User: The target is an HNH domain-containing protein from Clostridium, possibly just one domain of it: MKKCRVCGRSSGVELHHIVKRSQCRAMIKAPINHIYLCSDCHRGTKGVHGREGHALDIQLKLALQKELFKLFNKEYYHKDEIEQLLRIDRKDVDMLVKTLRWQQEGYEKIDIIRMCMGGILYSK
The starting binder is a nanobody: QVQLVESGGGLVQVGGSLRLSCVVSGSVKNLVYMGWYRQAPGKRREMVADIIFEESTNYAGSVKGRFTISRDNAKKTSYLQMNNVKPEDTGVYYCRLITRNSYWGQGTQVTVSS

Backbone model:
Amino acid sequence: MKKCRVCGRSSGVELHHIVKRSQCRAMIKAPINHIYLCSDCHRGTKGVHGREGHALDIQLKLALQKELFKLFNKEYYHKDEIEQLLRIDRKDVDMLVKTLRWQQEGYEKIDIIRMCMGGILYSK
Amino acid sequence: QVQLVESGGGLVQVGGSLRLSCVVSGSVKNLVYMGWYRQAPGKRREMVADIIFEESTNYAGSVKGRFTISRDNAKKTSYLQMNNVKPEDTGVYYCRLITRNSYWGQGTQVTVSS
Repeated sequence: MKKCRVCGRSSGVELHHIVKRSQCRAMIKAPINHIYLCSDCHRGTKGVHGREGHALDIQLKLALQKELFKLFNKEYYHKDEIEQLLRIDRKDVDMLVKTLRWQQEGYEKIDIIRMCMGGILYSK
Repeated sequence: QVQLVESGGGLVQVGGSLRLSCVVSGSVKNLVYMGWYRQAPGKRREMVADIIFEESTNYAGSVKGRFTISRDNAKKTSYLQMNNVKPEDTGVYYCRLITRNSYWGQGTQVTVSS
């Protein structure tokens, strides 16, 4: 049963991508980037797309960022590990890390996470 | 424009202590990630310690228990306290800030002598 991430309501929920396609295309299919919001929390005045929605948008991005830090708990990852952890295909992984420096140990955790967030790290 | 300036490097005896500082200048409001990296002669640059958010710290195994990272958000400064230094700690130490971009300092040399 899909429930609104913000208020817990079950009716009228819509899929919301926390990190948008314009921010990180590689994350569109990543389940960790998917939440459901009721129409009020999605498009209402204080909803994530509403006129006063910036605070909620930042809150959702901070929550996603924290979940990514839990998911990526080693210092380095190879592409196949990123693929399995985010549940995205290799084409998306290649796009995600295309600007990152490769090391023998793999890609560094902090760089993977910031790319997932659209190239930045959010703060409270 | 954002600049990171390291200081506090130099010569230190084996078993001694040294404190590195990294001051961030420019229009930067979100100091989410600050890290210290080092590059020894003939080796790749490696993470030594980082601090994420205000209190979440991580350390490379080779320095755990000997080095401590801290930050002063008001001064936009990161510190690396290096205790009980070893010859293998010799190298150029770089600070790193991640916001919208990843920024690096120019580095400060630490040389551990016997």
Where do they meet?

Model: The nanobody covers hydrophobic target residues F69, I110, I120 and L121, with the charged E75, E108, D111 and R114 nearby. All three CDRs and part of the framework take part. Numbering runs sequentially along each chain, without an antibody scheme. All structures and effects on binding here are computational judgments of a modelled interface, not measurements.

User: What does R100M do in CDR3?

Model: It is predicted to be deleterious. The binder's R100 rests against target I120, and with methionine the binder cannot be placed reliably. A greasy side chain of similar length apparently cannot stand in for arginine here. The starting design remains the baseline.

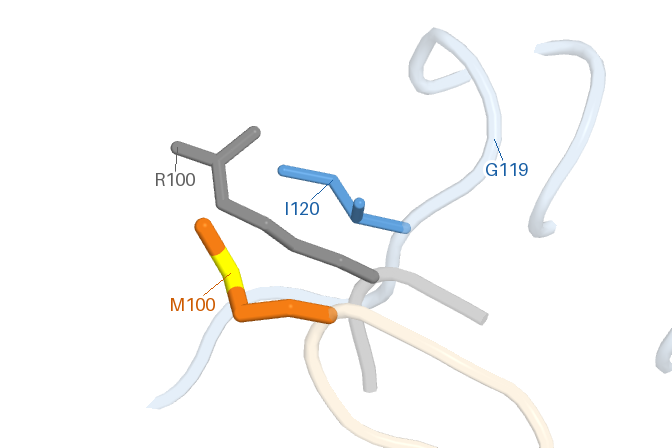
R100M near target G119 and I120, with the old side chain gray, the new one orange and target residues blue. In every panel, a dashed line is a polar contact in that particular model; the text goes by what most predictions agree on, which may be fewer bonds.

User: And V32Y/T99S?

Model: Predicted affinity decreases sharply, so both are dropped. In the baseline, CDR1's V32 lies against target L121, Y122 and S123, while CDR3's T99 forms a backbone-to-backbone hydrogen bond with L121. The candidate has no dependable pose. Tyrosine may crowd this stretch, but the two effects cannot be separated.

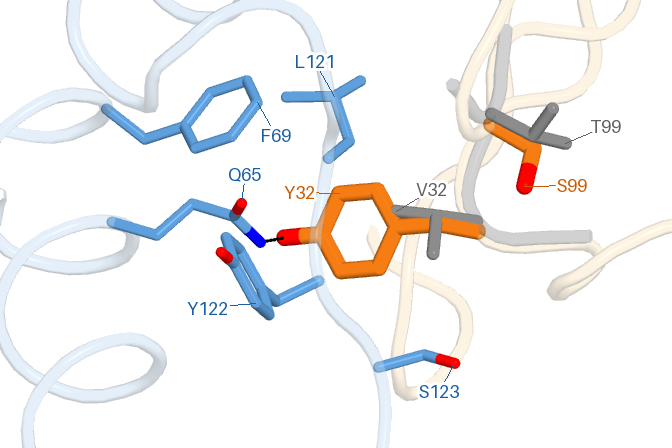
V32Y/T99S with target Q65, F69, L121, Y122 and S123.

User: How does E54D/I98V fare?

Model: It ranks much higher and becomes the baseline. In CDR2, E54 has no stable partner, whereas D54 forms a salt bridge with target K66. In CDR3, the smaller V98 keeps target I110 and L121 but leaves R114. Elsewhere, binder D50 pairs with target K109 and binder R44 hydrogen-bonds to Q104, while binder Y37 loses E108. The binder may be seated differently, though this candidate cannot show which mutation is responsible.

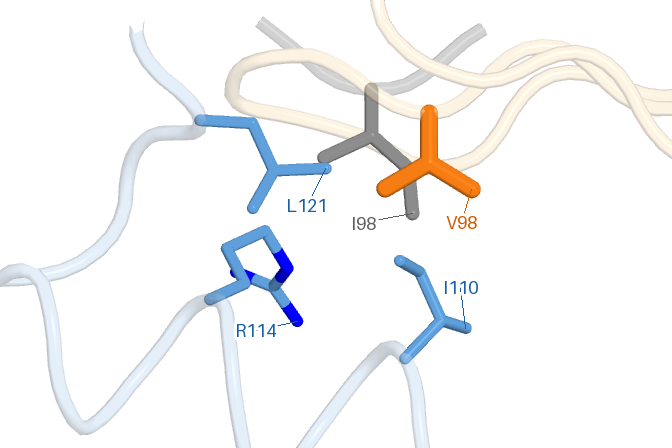
I98V with target I110, R114 and L121.

User: What about V98I/T99N in CDR3?

Model: This is predicted to destabilize the complex strongly, and the baseline stands. I98 touches the same target residues as valine, I110 and L121, but N99 loses the backbone hydrogen bond to L121 and only grazes the area. The salt bridges to target K66 and K109 vanish too. Either mutation could be displacing the loop.

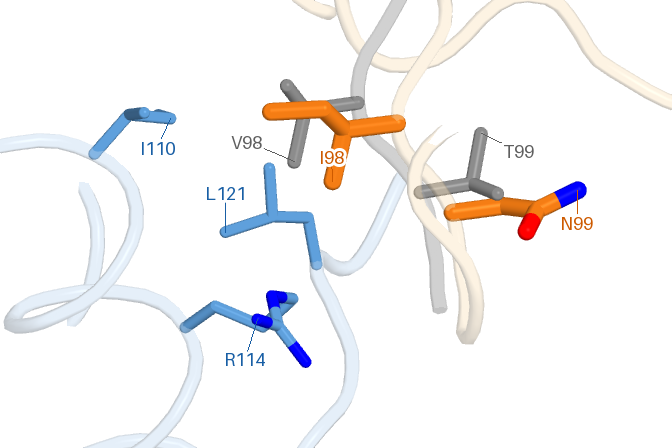
V98I/T99N with target I110, R114 and L121.

User: What happens with N30S/R96W?

Model: Predicted affinity is far lower, with no trustworthy placement, and neither is kept. In the baseline, CDR1's N30 hydrogen-bonds to target S123, and CDR3's R96 forms salt bridges with target E108 and D111. A bulky, uncharged tryptophan between those acids is the likelier problem, although it is not tested alone.

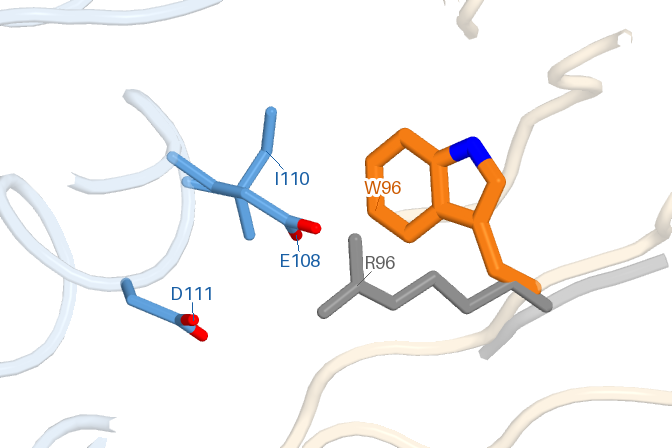
R96W with target E108, I110 and D111.

User: And R96K on its own?

Model: It ranks lower, so arginine stays. Lysine still bridges to target E108 and D111, and binder F53 and V98 gain contacts with target S123 and R114, respectively, but the D54 bridge to target K66 is lost. Charge alone seems insufficient: arginine's broad guanidinium group may hold the binder in a better orientation.

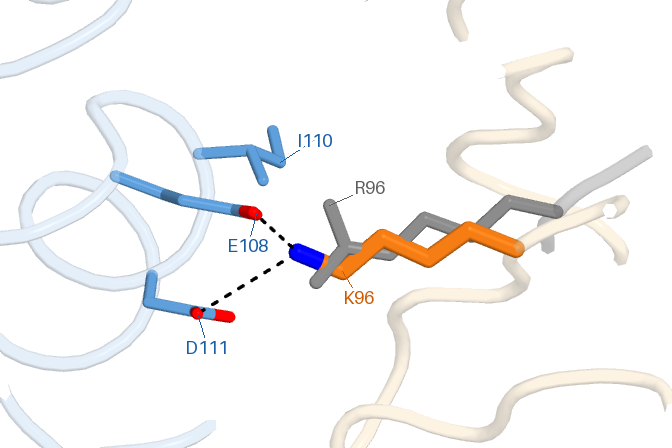
R96K with target E108, I110 and D111.

User: What does E55D do in CDR2?

Model: It is predicted to be beneficial and joins the baseline. Neither residue has a lasting target contact, so the effect looks indirect. Its neighbor D54 now nestles against target K66, and S56 hydrogen-bonds to that lysine, while binder V32 loses target Y122. The shorter side chain may favor a loop shape that fits around K66.

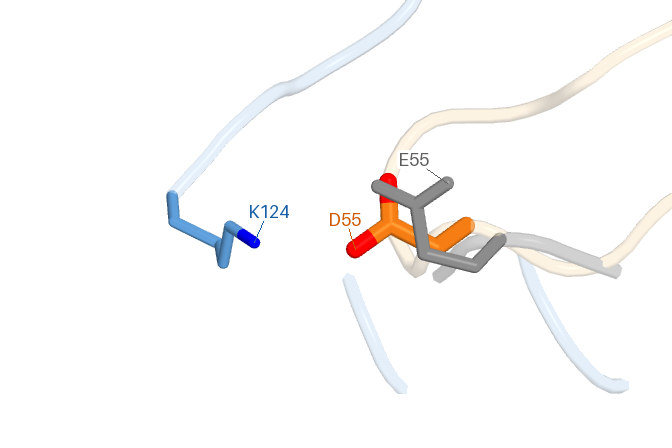
E55D with target K124.

User: How about Y33M/T99V?

Model: The pair is predicted to be strongly deleterious and is discarded. In CDR1, M33 touches target F69 and I110, as Y33 does in the baseline. V99, however, loses the backbone bond to target L121, and binder R96 loses D111. Valine is nearly threonine's shape, so bulk is an unconvincing explanation, and losing the aromatic ring at 33 may also contribute.

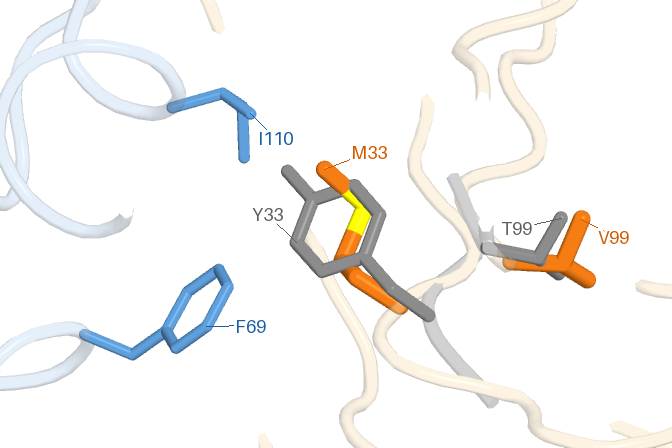
Y33M/T99V near target F69 and I110, with the old binder laid onto the new pose.

User: What about N30Y in CDR1?

Model: It is predicted to be neutral, leaving the baseline as it is. Tyrosine stays against target S123 but gives up asparagine's hydrogen bond to it. That suggests the bond matters little and the position has room for a larger residue.

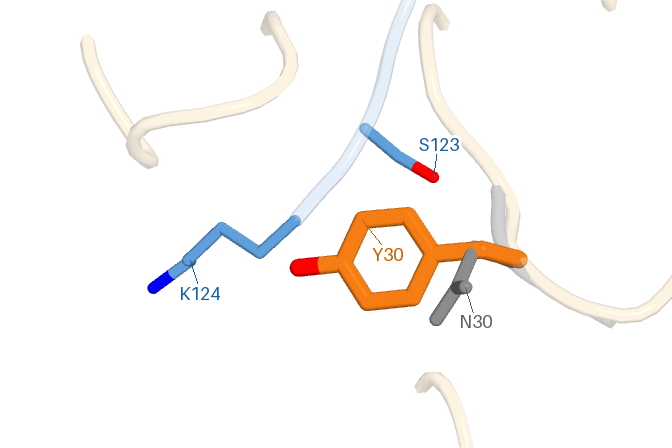
N30Y with target S123 and K124.

User: And V32P, in the same loop?

Model: Predicted affinity increases, and P32 is carried forward. Valine touches target L121 and S123, whereas proline keeps only L121, and binder N30 loses its hydrogen bond to S123. The contacts therefore do not explain the gain. Proline restricts the backbone and may hold CDR1 in a suitable shape.

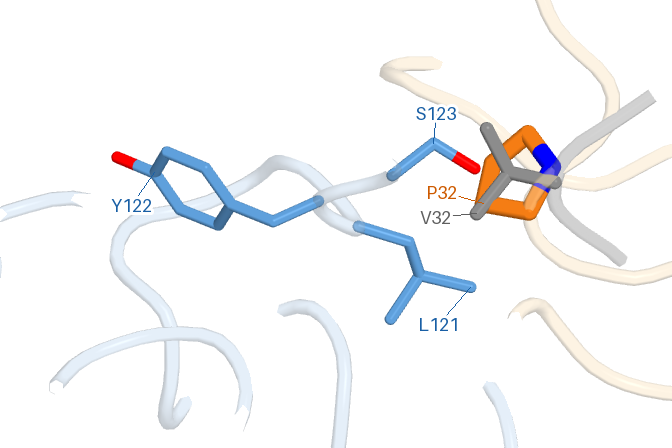
V32P with target L121, Y122 and S123.

User: What does F53Y do in CDR2?

Model: It is predicted to destabilize the complex, so phenylalanine stays. F53 lies along a target helix, against L62, Q65, K66 and F69. Tyrosine hydrogen-bonds to the L62 backbone and reaches S123, but leaves Q65, K66 and F69, and binder D54 fits less closely against K66. The hydroxyl seems to draw the ring away from a better seat.

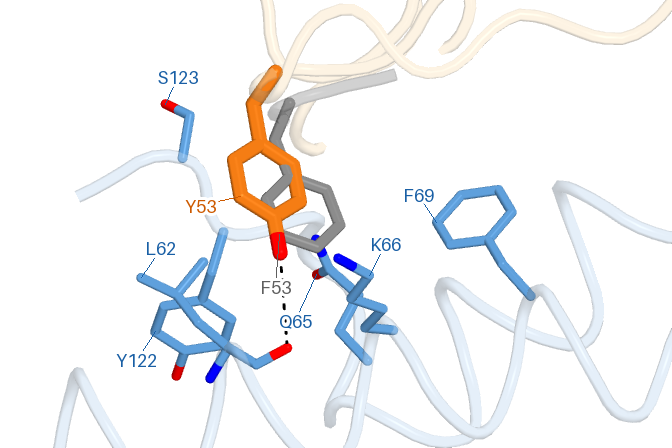
F53Y with target L62, Q65, K66, F69, Y122 and S123.

User: How does T99A fare in CDR3?

Model: It ranks about level with the baseline and is not adopted. Alanine preserves the backbone hydrogen bond to target L121, although the bridge from binder D50 to target K109 disappears. Threonine's hydroxyl thus looks dispensable. Serine, asparagine and valine appear here only alongside other mutations, so their own effects remain uncertain.

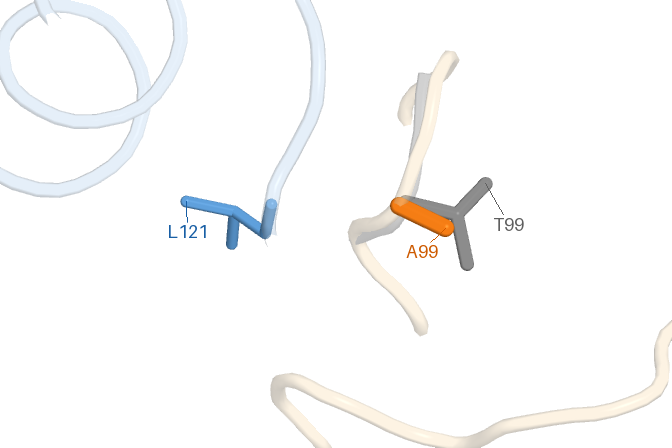
T99A with target L121.

User: What about Y33S/S56R?

Model: Predicted affinity falls steeply, and the baseline is unchanged. S33 keeps target I110 but loses F69. R56 gives up serine's hydrogen bond and merely brushes target K66, F69 and K70. The salt bridges to K66 and K109 go, though binder Y37 regains E108. Both removing a ring and putting a positive charge beside lysines could hurt.

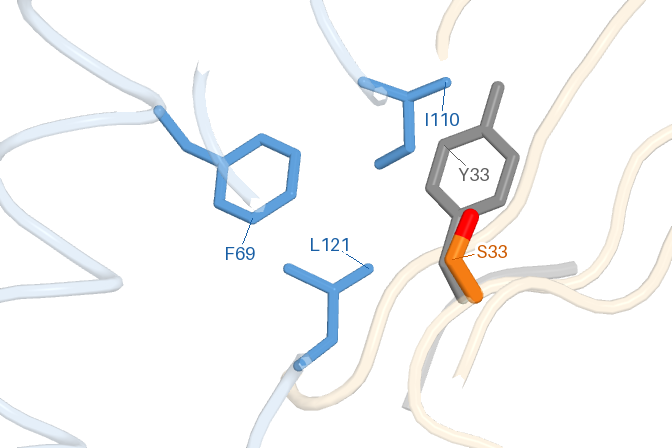
Y33S with target F69, I110 and L121.

User: And V98L in CDR3?

Model: It ranks far lower, so valine stays. Leucine keeps target I110 and L121 and adds R114. Binder Y33 shifts from F69 to L121, D50 loses K109 and N30 leaves S123. New hydrogen bonds from binder Y37 and N58 to target E108 and E75 do not appear to compensate. The larger side chain probably shifts the binder's seating, which fits the poorer showing of designs with I98.

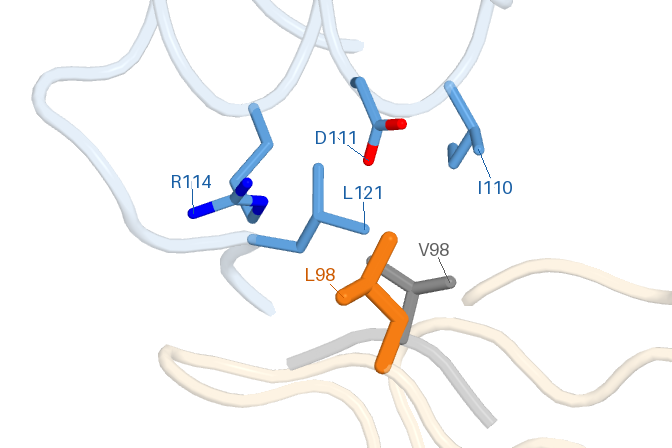
V98L with target I110, D111, R114 and L121.

User: What happens with Y33K/F53S?

Model: It is predicted to be highly deleterious and is set aside. No reliable pose emerges. In the baseline, Y33 covers target F69 and I110, while F53 covers the helix from L62 to F69. Replacing both rings with polar side chains plausibly strips away hydrophobic contact, but neither mutation can be blamed alone.

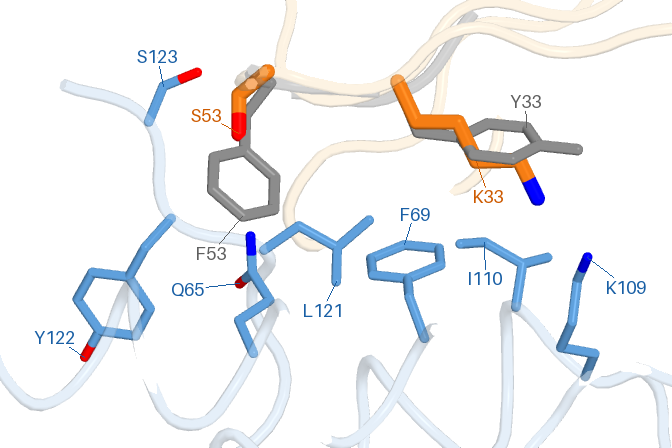
Y33K/F53S laid onto the earlier design's pose, with target Q65, F69, K109, I110, L121, Y122 and S123.

User: And D54E in CDR2?

Model: Predicted affinity is essentially unchanged, and D54 stays. Glutamate loses the contact and salt bridge with target K66, and binder F53 leaves Q65 and K66. New contacts from binder Y33 to L121, M47 to E75 and D50 to F69 may offset this. The result hints that I98V drives the earlier E54D/I98V gain, although the background now differs.

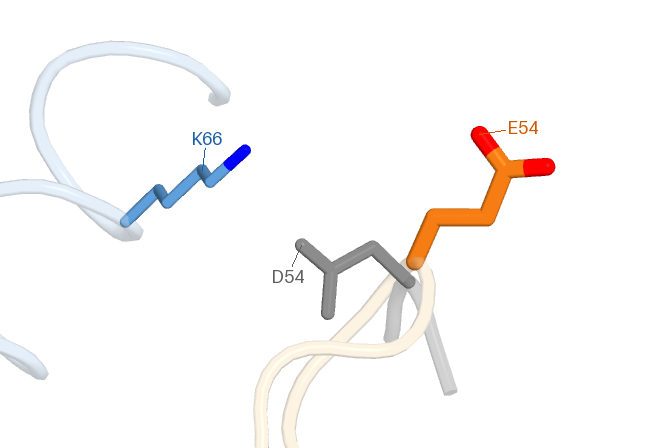
D54E with target K66.

User: Which design comes out best overall?

Model: The one carrying V32P/E54D/E55D/I98V, which ranks far above the start and has a confidently predicted interface: QVQLVESGGGLVQVGGSLRLSCVVSGSVKNLPYMGWYRQAPGKRREMVADIIFDDSTNYAGSVKGRFTISRDNAKKTSYLQMNNVKPEDTGVYYCRLVTRNSYWGQGTQVTVSS

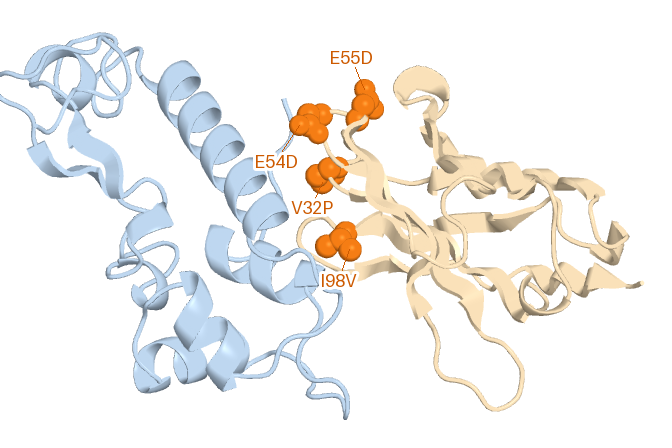
The final complex, with the target pale blue, the binder pale orange and side chains that differ from the start as orange spheres.

User: What does this target want from a binder?

Model: The predictions favor closely fitted hydrophobic contacts. On the binder, that means a compact valine at 98 against target I110 and L121, proline at 32 against L121, and phenylalanine at 53 along the target helix. Y33 and I52 cover target F69, though the evidence for keeping Y33 comes only from paired mutations. Position 99 supplies a backbone hydrogen bond to L121, which threonine and alanine both support.

Around this core, the predictions favor arginine at 96 facing target E108, and at 100 by I120 and the R114 backbone. Binder D54 and S56 meet target K66, helped indirectly, it seems, by D55. Binder D50 pairs with K109, and framework R44 with E105. Positions 30 and 54 tolerate the single substitutions tried.

They argue against leucine at 98, a hydroxyl on the ring at 53, and replacing R96 or R100, and less certainly against bulk at 32 or positive charge at 56. An added contact is a poor guide by itself, since the way the whole binder sits appears to matter more.